The target was a DUF4214 domain-containing protein from Klebsiella: MRYDIKEKYLKIHLIKTTYKTLLGRPADSDGLKNYLNAIANKSLAESAELLNSSLMHSDEFIAFTKSRMSSDKFSYTPQALRKVRTSS

The starting antibody Fv, with heavy (HC) and light (LC) chains each numbered sequentially, was: VH: QVHLEESGGGLVKPGGSLRLSCVASGFTFDDYSMSWIRQAPGKGLEWLSYITGILGLISNADSMKGRFTISRDNARSSLYLQVHSLRVEDTAVYYCARRLPGGPGDASPFQHWGQGTLVTVSS VL: QSALTQPPSASGTPGQRVTISCSGSSSNSGIFHFHWYQQLPGTAPKLLIYSNNKRPSGVPDRFSGSRSGTSASLAISGLRSEDEADYYCAAFYLDKRQWVFGTGTKVTVL

In silico complex, binder last:
């Protein structure tokens, strides 16, 4: 049995979930294709790190986060930006 | 009507320091990553660094480590590059640039460029 | 690892088709998209092709781009004297979150 098929489906799901979480939208076909290629030889943990880091550095992520901070009474913060619980 | 204007270039001795500035107008500055890109006379383009909008996340080219520091002041719509320990090979035109809006990920290309500021490192 | 290699020069006569290659490292699978810039003498670079094959508004359709794996190509059909410029590819490397410009190609119109 080839692990590649099951692992590929998990990576597709990971990309789609990360887009929805960080950008508030579905992954487009170009984004899905290119990220699948970029993470093809990475573990799921390494893939999640790359996806979160890459999308968090995007202008789209910044604009999405900024618009939600200004419009929400209860801030919905993407998981990668959730504040550490500190009093200072 | 996006406008980017670099300043702070000039003649400096090896080992010296400069602070380059880029003033932006015509767009919401803190929505965009900003980059520094340089070009030595007669040579190709070299990307140096970017800094993201409101979060200020930074990425640097390997050649920059330890000598150059990117920063921004969103209240003044300004981007900075602090350059230290300058060498003759740092002689270049330094451009600031903003990326094309609306692209997925951090792969959107540089659409808007300033006219550049010349740094000359010479004895 | 962070090199995009282009031929140093290319030439043609008016009306000809010129192509410029851009080759990434074979060990690098993290290239997201290729972009192309035109730099006329004494000016800042201008975005010519983005996301492998898309043209910004105002760029003539005689400029086209393509991608195959870690390599890209720019084609200029119907070559004109105003196309004499330096051309750079660029790519973003996801693993390092770094931009790389190609080595550059001077196009001469004969």
């Amino acid at each position: 049995m080839r692990y590649d098929i099951k692992e590929k489906y998990l990576k597709i799901h990971l990309i789609k979930t990360t887009y929805k979480t960080l950008l508030g939208r579905p992954a487009d076909s170009d984004g899905l294709k290119n990220y699948l290629n970029a993470i093809a030889n990475k573990s799921l943990a390494e893939s999640a790190e790359l996806l979160n880091s890459s999308l968090m550095h995007s202008d789209e992520f910044i604009a999405f986060t900024k618009s939600r901070m200004s419009s929400d009474k209860f801030s919905y913060t993407p998981q990668a930006l959730r504040k550490v619980r500190t009093s200072s | 009507q996006v406008h980017l204007e670099e300043s702070g270039g000039g003649l400096v001795k090896p080992g010296g320091s400069l602070r380059l500035s880029c003033v932006a107008s015509g767009f919401t500055f803190d929505d965009y990553s900003m980059s520094w890109i340089r070009q030595a006379p007669g040579k190709g383009l070299e990307w140096l660094s970017y800094i993201t909008g409101i979060l200020g996340l930074i990425s640097n080219a390997d050649s920059m480590k330890g000598r150059f520091t990117i920063s921004r002041d969103n209240a003044r719509s300004s981007l900075y590059l602090q350059v230290h320990s300058l060498r003759v090979e740092d002689t270049a035109v330094y451009y600031c640039a903003r990326r094309l809006p609306g692209g997925p990920g951090d792969a959107s290309p540089f659409q808007h460029w300033g006219q550049g500021t010349l740094v000359t490192v010479s004895s | 690892q962070s090199a995009l290699t282009q031929p140093p020069s290319a030439s043609g006569t008016p009306g000809q088709r010129v192509t410029i290659s851009c080759s990434g490292s074979s060990s690098n699978s993290g290239i997201f998209h290729f972009h192309w810039y035109q730099q006329l003498p004494g000016t800042a670079p201008k975005l010519l092709i983005y996301s492998n094959n898309k043209r910004p508004s105002g760029v003539p359709d005689r400029f086209s781009g393509s991608r195959s794996g870690t390599s890209a190509s720019l084609a200029i059909s119907g070559l004109r004297s105003e196309d004499e410029a330096d051309y750079y590819c660029a790519a973003f490397y996801l693993d390092k979150r770094q931009w790389v410009f190609g080595t550059g190609t001077k196009v001469t119109v004969l």

All structures and effects described here were predicted, and none was measured.

The first candidate combined HC Thr52Arg in CDR-H2 with HC Gly103Ala in CDR-H3. The threonine had packed against target His57 and Ile62, while the glycine had grazed target Glu60. With the starting design as the baseline, the pair lowered predicted affinity and was dropped. No reliable pose emerged. Arginine may have been too bulky, but either substitution could have been responsible.

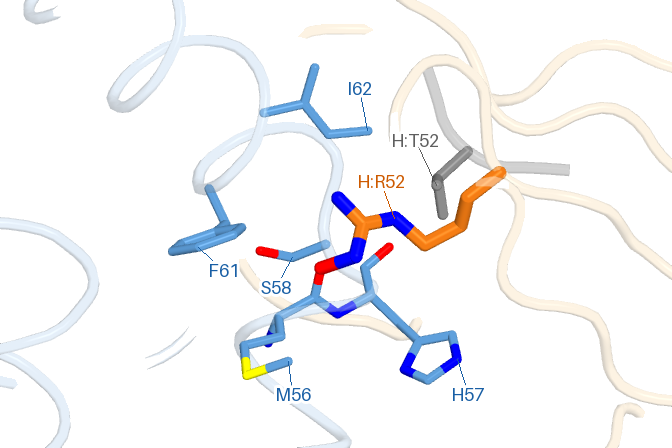
HC Thr52Arg near target His57 and Ile62, with the old side chain gray, the new one orange and target residues blue. Only one of the repeated predictions is pictured each time, with dashes for its possible hydrogen bonds; the discussion ignores those that don't recur across predictions.

HC Leu57Ile changed a CDR-H2 residue that lay against target Met56 and His57. The variant lost predicted affinity and was set aside. It could not be placed confidently; branching closer to the backbone may have suited this surface poorly.

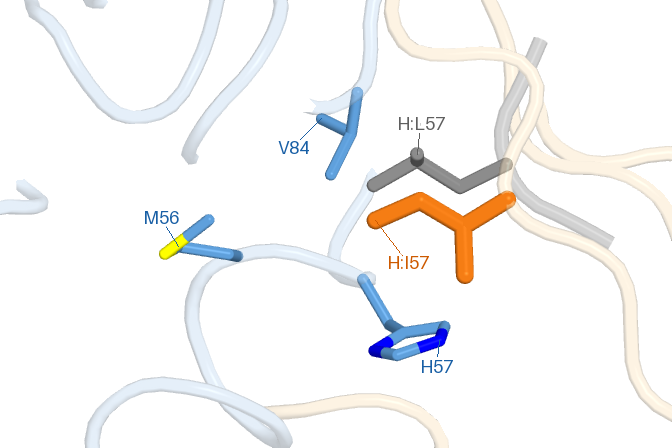
HC Leu57Ile beside target Met56, His57 and Val84.

LC Asn53Ser altered a CDR-L2 position with no stable target contact. When it went into the binder, predicted affinity held, and the starting design stayed. Serine formed no lasting contact either, which probably explained the tolerance.

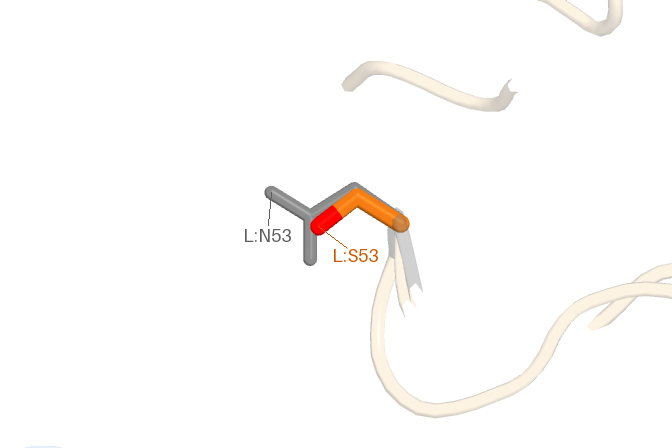
LC Asn53Ser, with the old binder overlaid on the new pose and no target residue close enough to draw.

HC Pro104Lys replaced a CDR-H3 proline that brushed target Tyr19, Arg25, Asp28 and Glu60. Relative to the start, it raised predicted affinity, and this candidate became the working design. The lysine packed against target Asp28, and the HC Gly105 backbone gained hydrogen bonds to target Tyr35 and Glu60. HC Arg99 lost its salt bridge to target Asp59, and HC Asp106 left target His57. Removing the proline ring may have let the loop settle more favorably.

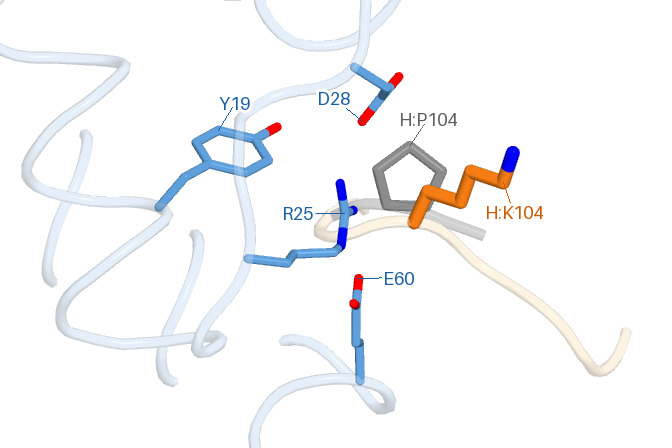
HC Pro104Lys among target Tyr19, Arg25, Asp28 and Glu60.

LC Phe32Arg removed a CDR-L1 ring that rested on target Asn34 and Tyr35. The variant lost modelled affinity against the working design and was not kept. Its pose was uncertain, but a flexible, charged side chain was plausibly a poor replacement for aromatic packing.

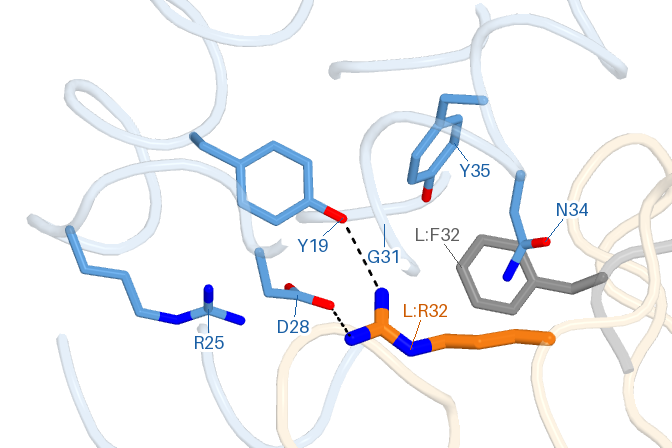
LC Phe32Arg near target Arg25, Asp28, Asn34 and Tyr35.

The next candidate paired HC Ile54Leu in CDR-H2 with HC Gly105Asn. The isoleucine had touched target Lys66, and the glycine backbone had bonded to target Tyr35 and Glu60. With both in place, predicted affinity rose, and both were carried forward. In a shifted pose, leucine reached target Ile62 as well as Lys66, while asparagine hydrogen-bonded to target Tyr19 and Asp28 and kept the backbone bond to Glu60. HC Arg99 regained its salt bridge, and HC Lys104 met target Arg25 despite their like charges, although HC Thr52, LC Phe32 and LC Leu94 lost some packing. The added hydrogen bonds may have helped, but neither substitution was tested alone.

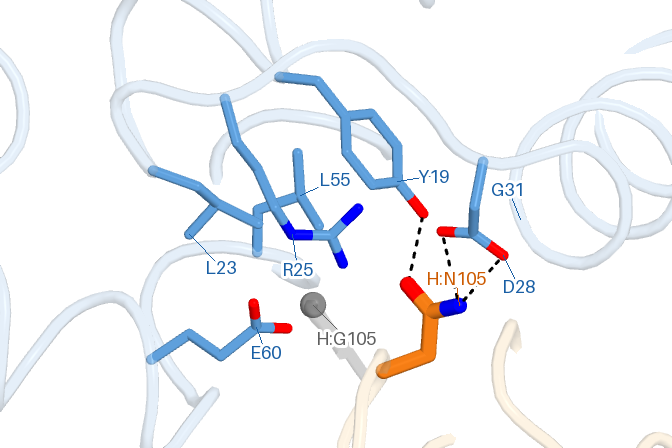
HC Gly105Asn among target Tyr19, Arg25, Asp28 and Glu60.

HC Leu54Val came with LC Arg97His in CDR-L3. The leucine had contacted target Ile62 and Lys66; the arginine had hydrogen-bonded to target Ser54 and lain against His57. Compared with the working design, the pair sharply lowered predicted affinity and was rejected. Valine reached only target Lys66, and histidine engaged target Ser53 and Ser54 but not His57. CDR-H3 also lost contacts with target Asp28 and Asp59. Shorter reach at either position could have contributed.

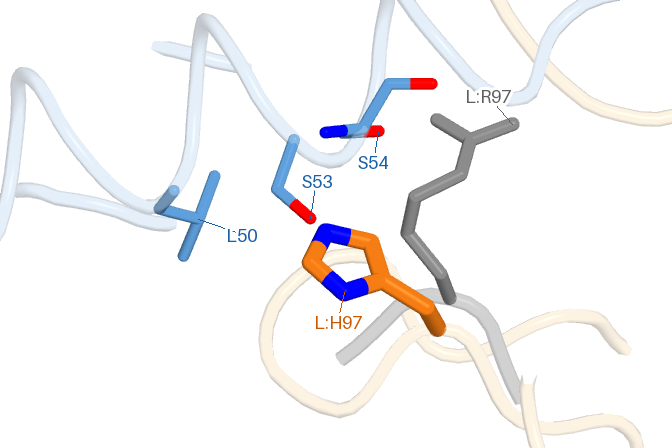
LC Arg97His near target Leu50, Ser53 and Ser54, with the old binder overlaid on the new pose.

HC Asp106Pro replaced a CDR-H3 aspartate that touched target Ser58 and bonded to the backbone of target Asp59, close to that residue's negative charge. The variant gained predicted affinity and became the working design. Proline packed against target Ser54. LC Phe32 recovered target Tyr35, LC Asp95 regained a salt bridge to target Lys42, and HC Lys104 traded packing for a backbone hydrogen bond with target Arg25. HC Leu54 lost target Ile62, and HC Arg99 its salt bridge. Relief of charge repulsion and a stiffer loop were both plausible reasons for the gain.

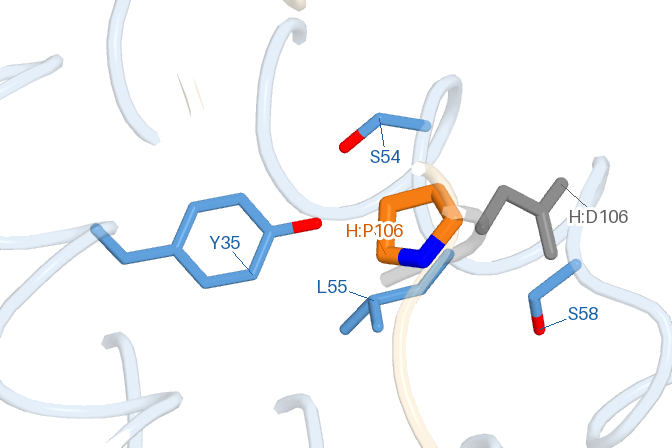
HC Asp106Pro near target Tyr35, Ser54 and Ser58, with the old binder overlaid on the new pose.

HC Ser33Ile in CDR-H1 was combined with HC Tyr50Lys in CDR-H2. The serine had hydrogen-bonded to target Asp59 through both side chain and backbone, and the tyrosine had bonded to and packed against target His57. When both went in, computed affinity fell steeply, so neither was kept. Both new residues touched target His57, and isoleucine also met Ser58, but only the backbone bond survived. Contacts rearranged elsewhere too, breaking the salt bridge to target Lys42. Losing the hydroxyl hydrogen bonds was a likely cost.

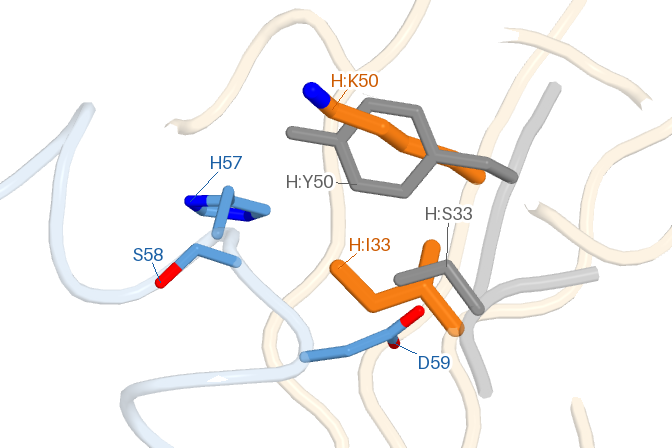
HC Ser33Ile and HC Tyr50Lys beside target His57, Ser58 and Asp59.

HC Thr52Ile changed a threonine that by then packed only against target His57. Against the working design, it lowered predicted affinity and was dropped. Isoleucine kept that contact, and both it and HC Leu54 reached target Ile62, so the contacts did not explain the loss.

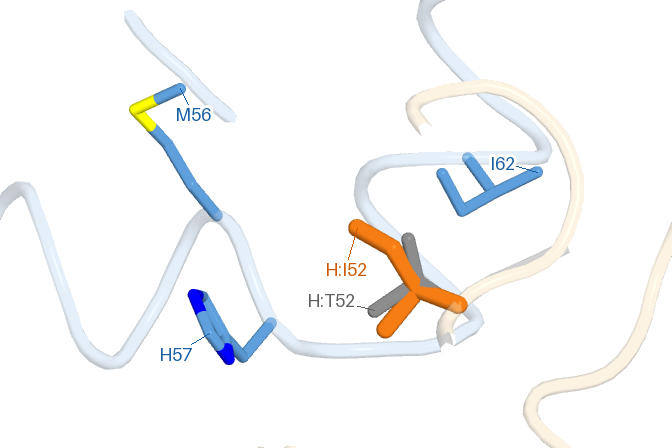
HC Thr52Ile beside target Met56, His57 and Ile62.

HC Tyr50Trp and HC Leu57Gln together altered the tyrosine bonded to target His57 and the leucine covering target Met56 and His57. This variant lost a great deal of predicted affinity and was discarded. Both replacements still touched target His57, but the hydrogen bond and the Met56 contact were gone. Either loss may have mattered.

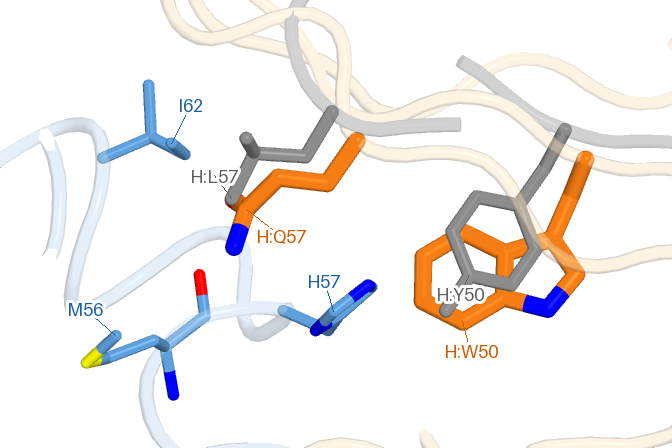
HC Leu57Gln and HC Tyr50Trp near target Met56, His57 and Ile62.

LC Gly30Pro replaced a CDR-L1 glycine that skimmed target Ala38. With proline there, modelled affinity held, and the working design stood. New packing against target Ala38 and Lys42 may have been offset by the loss of the salt bridge between LC Asp95 and that lysine.

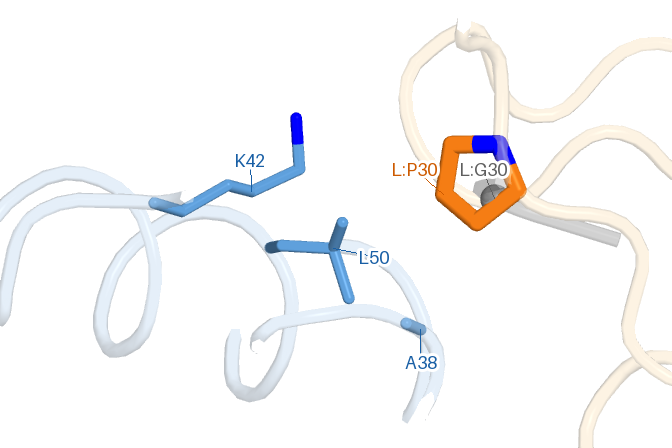
LC Gly30Pro near target Ala38, Lys42 and Leu50.

LC Arg97Gln changed an arginine that now hydrogen-bonded to target Ser53 and lay along Ser53, Ser54 and His57. It kept predicted affinity at the working design's level and was not adopted. Glutamine reproduced those contacts, suggesting that the positive charge was dispensable.

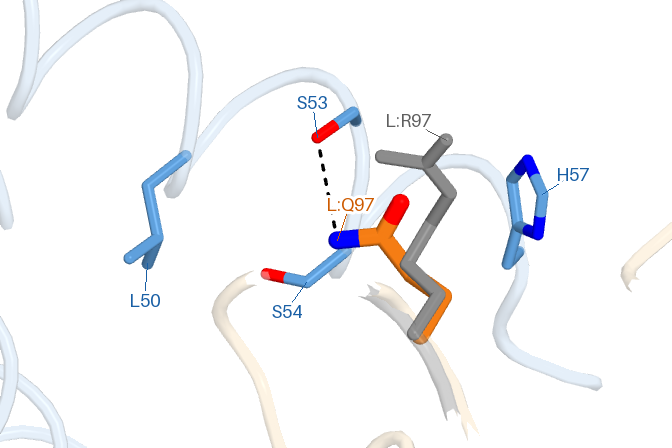
LC Arg97Gln beside target Ser53, Ser54 and His57.

LC Ser29Gly removed a CDR-L1 side chain from a position in faint contact with target Asn37 and Ala38. The variant kept its predicted affinity and was not taken forward. Glycine made no persistent contact, and there had apparently been little to lose.

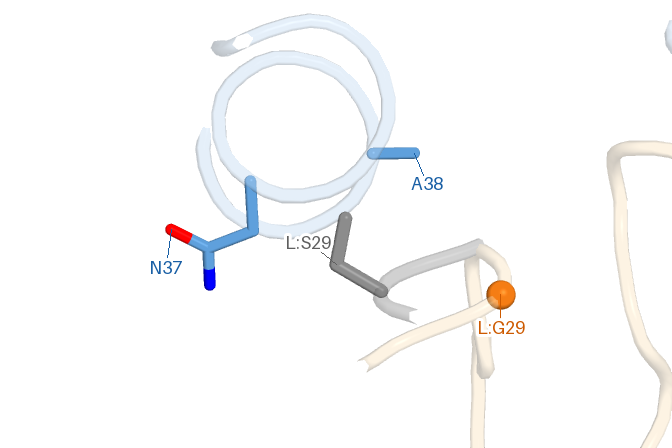
LC Ser29Gly near target Asn37 and Ala38.

HC Leu54Met was paired with LC Leu94Arg in CDR-L3. The HC leucine had rested on target Lys66, and the LC leucine on target Tyr35 and Leu50. Once both were substituted, predicted affinity fell sharply, and the candidate was dropped. No dependable pose was obtained. A charge on that hydrophobic patch may have been costly, though the methionine could not be ruled out.

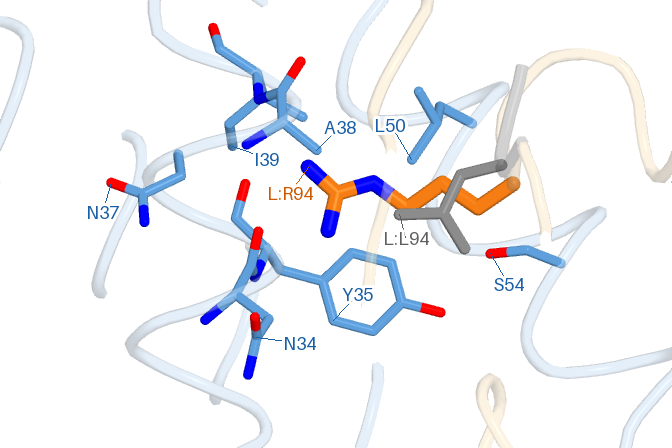
LC Leu94Arg near target Tyr35, Ala38 and Leu50, with the variant overlaid on the earlier pose.

HC Arg99Tyr replaced a CDR-H3 arginine that now only grazed target Asp59. With the working design as the baseline, it greatly lowered predicted affinity and was rejected. Tyrosine grazed the same residue and HC Leu54 regained target Ile62, so the contacts gave no clear explanation. The arginine's earlier salt bridges suggested that its charge might still have attracted the aspartate.

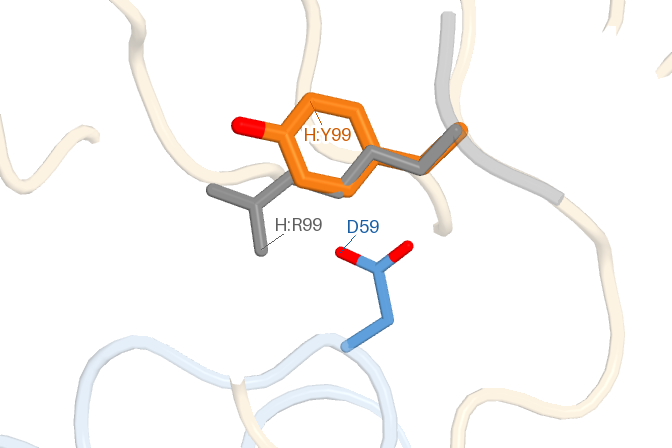
HC Arg99Tyr beside target Asp59.

HC Asp30Glu in CDR-H1 came with HC Lys104Arg. The aspartate had formed a salt bridge with target Lys66, and the lysine backbone had bonded to target Arg25. The variant kept its computed affinity, leaving the working design unchanged. Both interactions persisted, as might be expected of conservative substitutions, and the new arginine's packing against target Arg25 may have been balanced by their like charges.

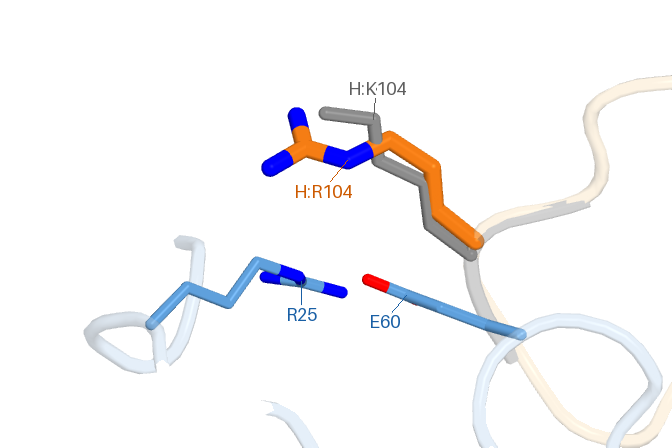
HC Lys104Arg near target Arg25 and Glu60.

The best design overall carried HC Ile54Leu, Pro104Lys, Gly105Asn and Asp106Pro. It had a confidently modelled interface and was predicted to bind far better than the start.

Its sequence was: VH: QVHLEESGGGLVKPGGSLRLSCVASGFTFDDYSMSWIRQAPGKGLEWLSYITGLLGLISNADSMKGRFTISRDNARSSLYLQVHSLRVEDTAVYYCARRLPGGKNPASPFQHWGQGTLVTVSS VL: QSALTQPPSASGTPGQRVTISCSGSSSNSGIFHFHWYQQLPGTAPKLLIYSNNKRPSGVPDRFSGSRSGTSASLAISGLRSEDEADYYCAAFYLDKRQWVFGTGTKVTVL

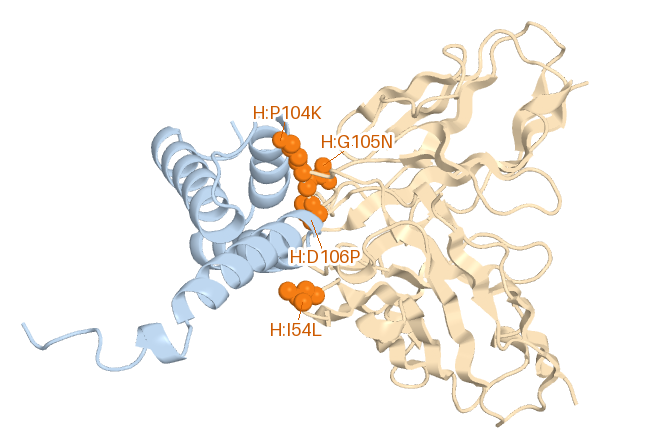
The whole final complex, with the target pale blue, the binder pale orange and side chains that differ from the start as orange spheres.

The predictions favored keeping the heavy-chain contacts around target Met56, His57 and Asp59: hydrogen-bonding hydroxyls at HC Ser33 and Tyr50, a small polar residue at HC 52, leucine at HC 57 and arginine at HC 99. The evidence for the hydroxyls came only from paired substitutions. Target Lys66 was met by acidic HC Asp30 and Asp31 and by HC Leu54, while HC Leu55, never varied, covered target Phe61 and Ile62. Around target Tyr35, the predictions favored hydrophobic LC Phe32 and Leu94, whereas LC 97 accepted either arginine or glutamine.

Every predicted gain involved CDR-H3, where the favored residues were a long basic one at HC 104, asparagine at HC 105 (tested only alongside HC Leu54, and without a steady contact in the final model) and proline in place of the acid at HC 106. The predictions argued against putting charges on the hydrophobic light-chain contacts, enlarging HC Thr52, or giving up hydrogen bonds to target His57 and Asp59 for packing alone.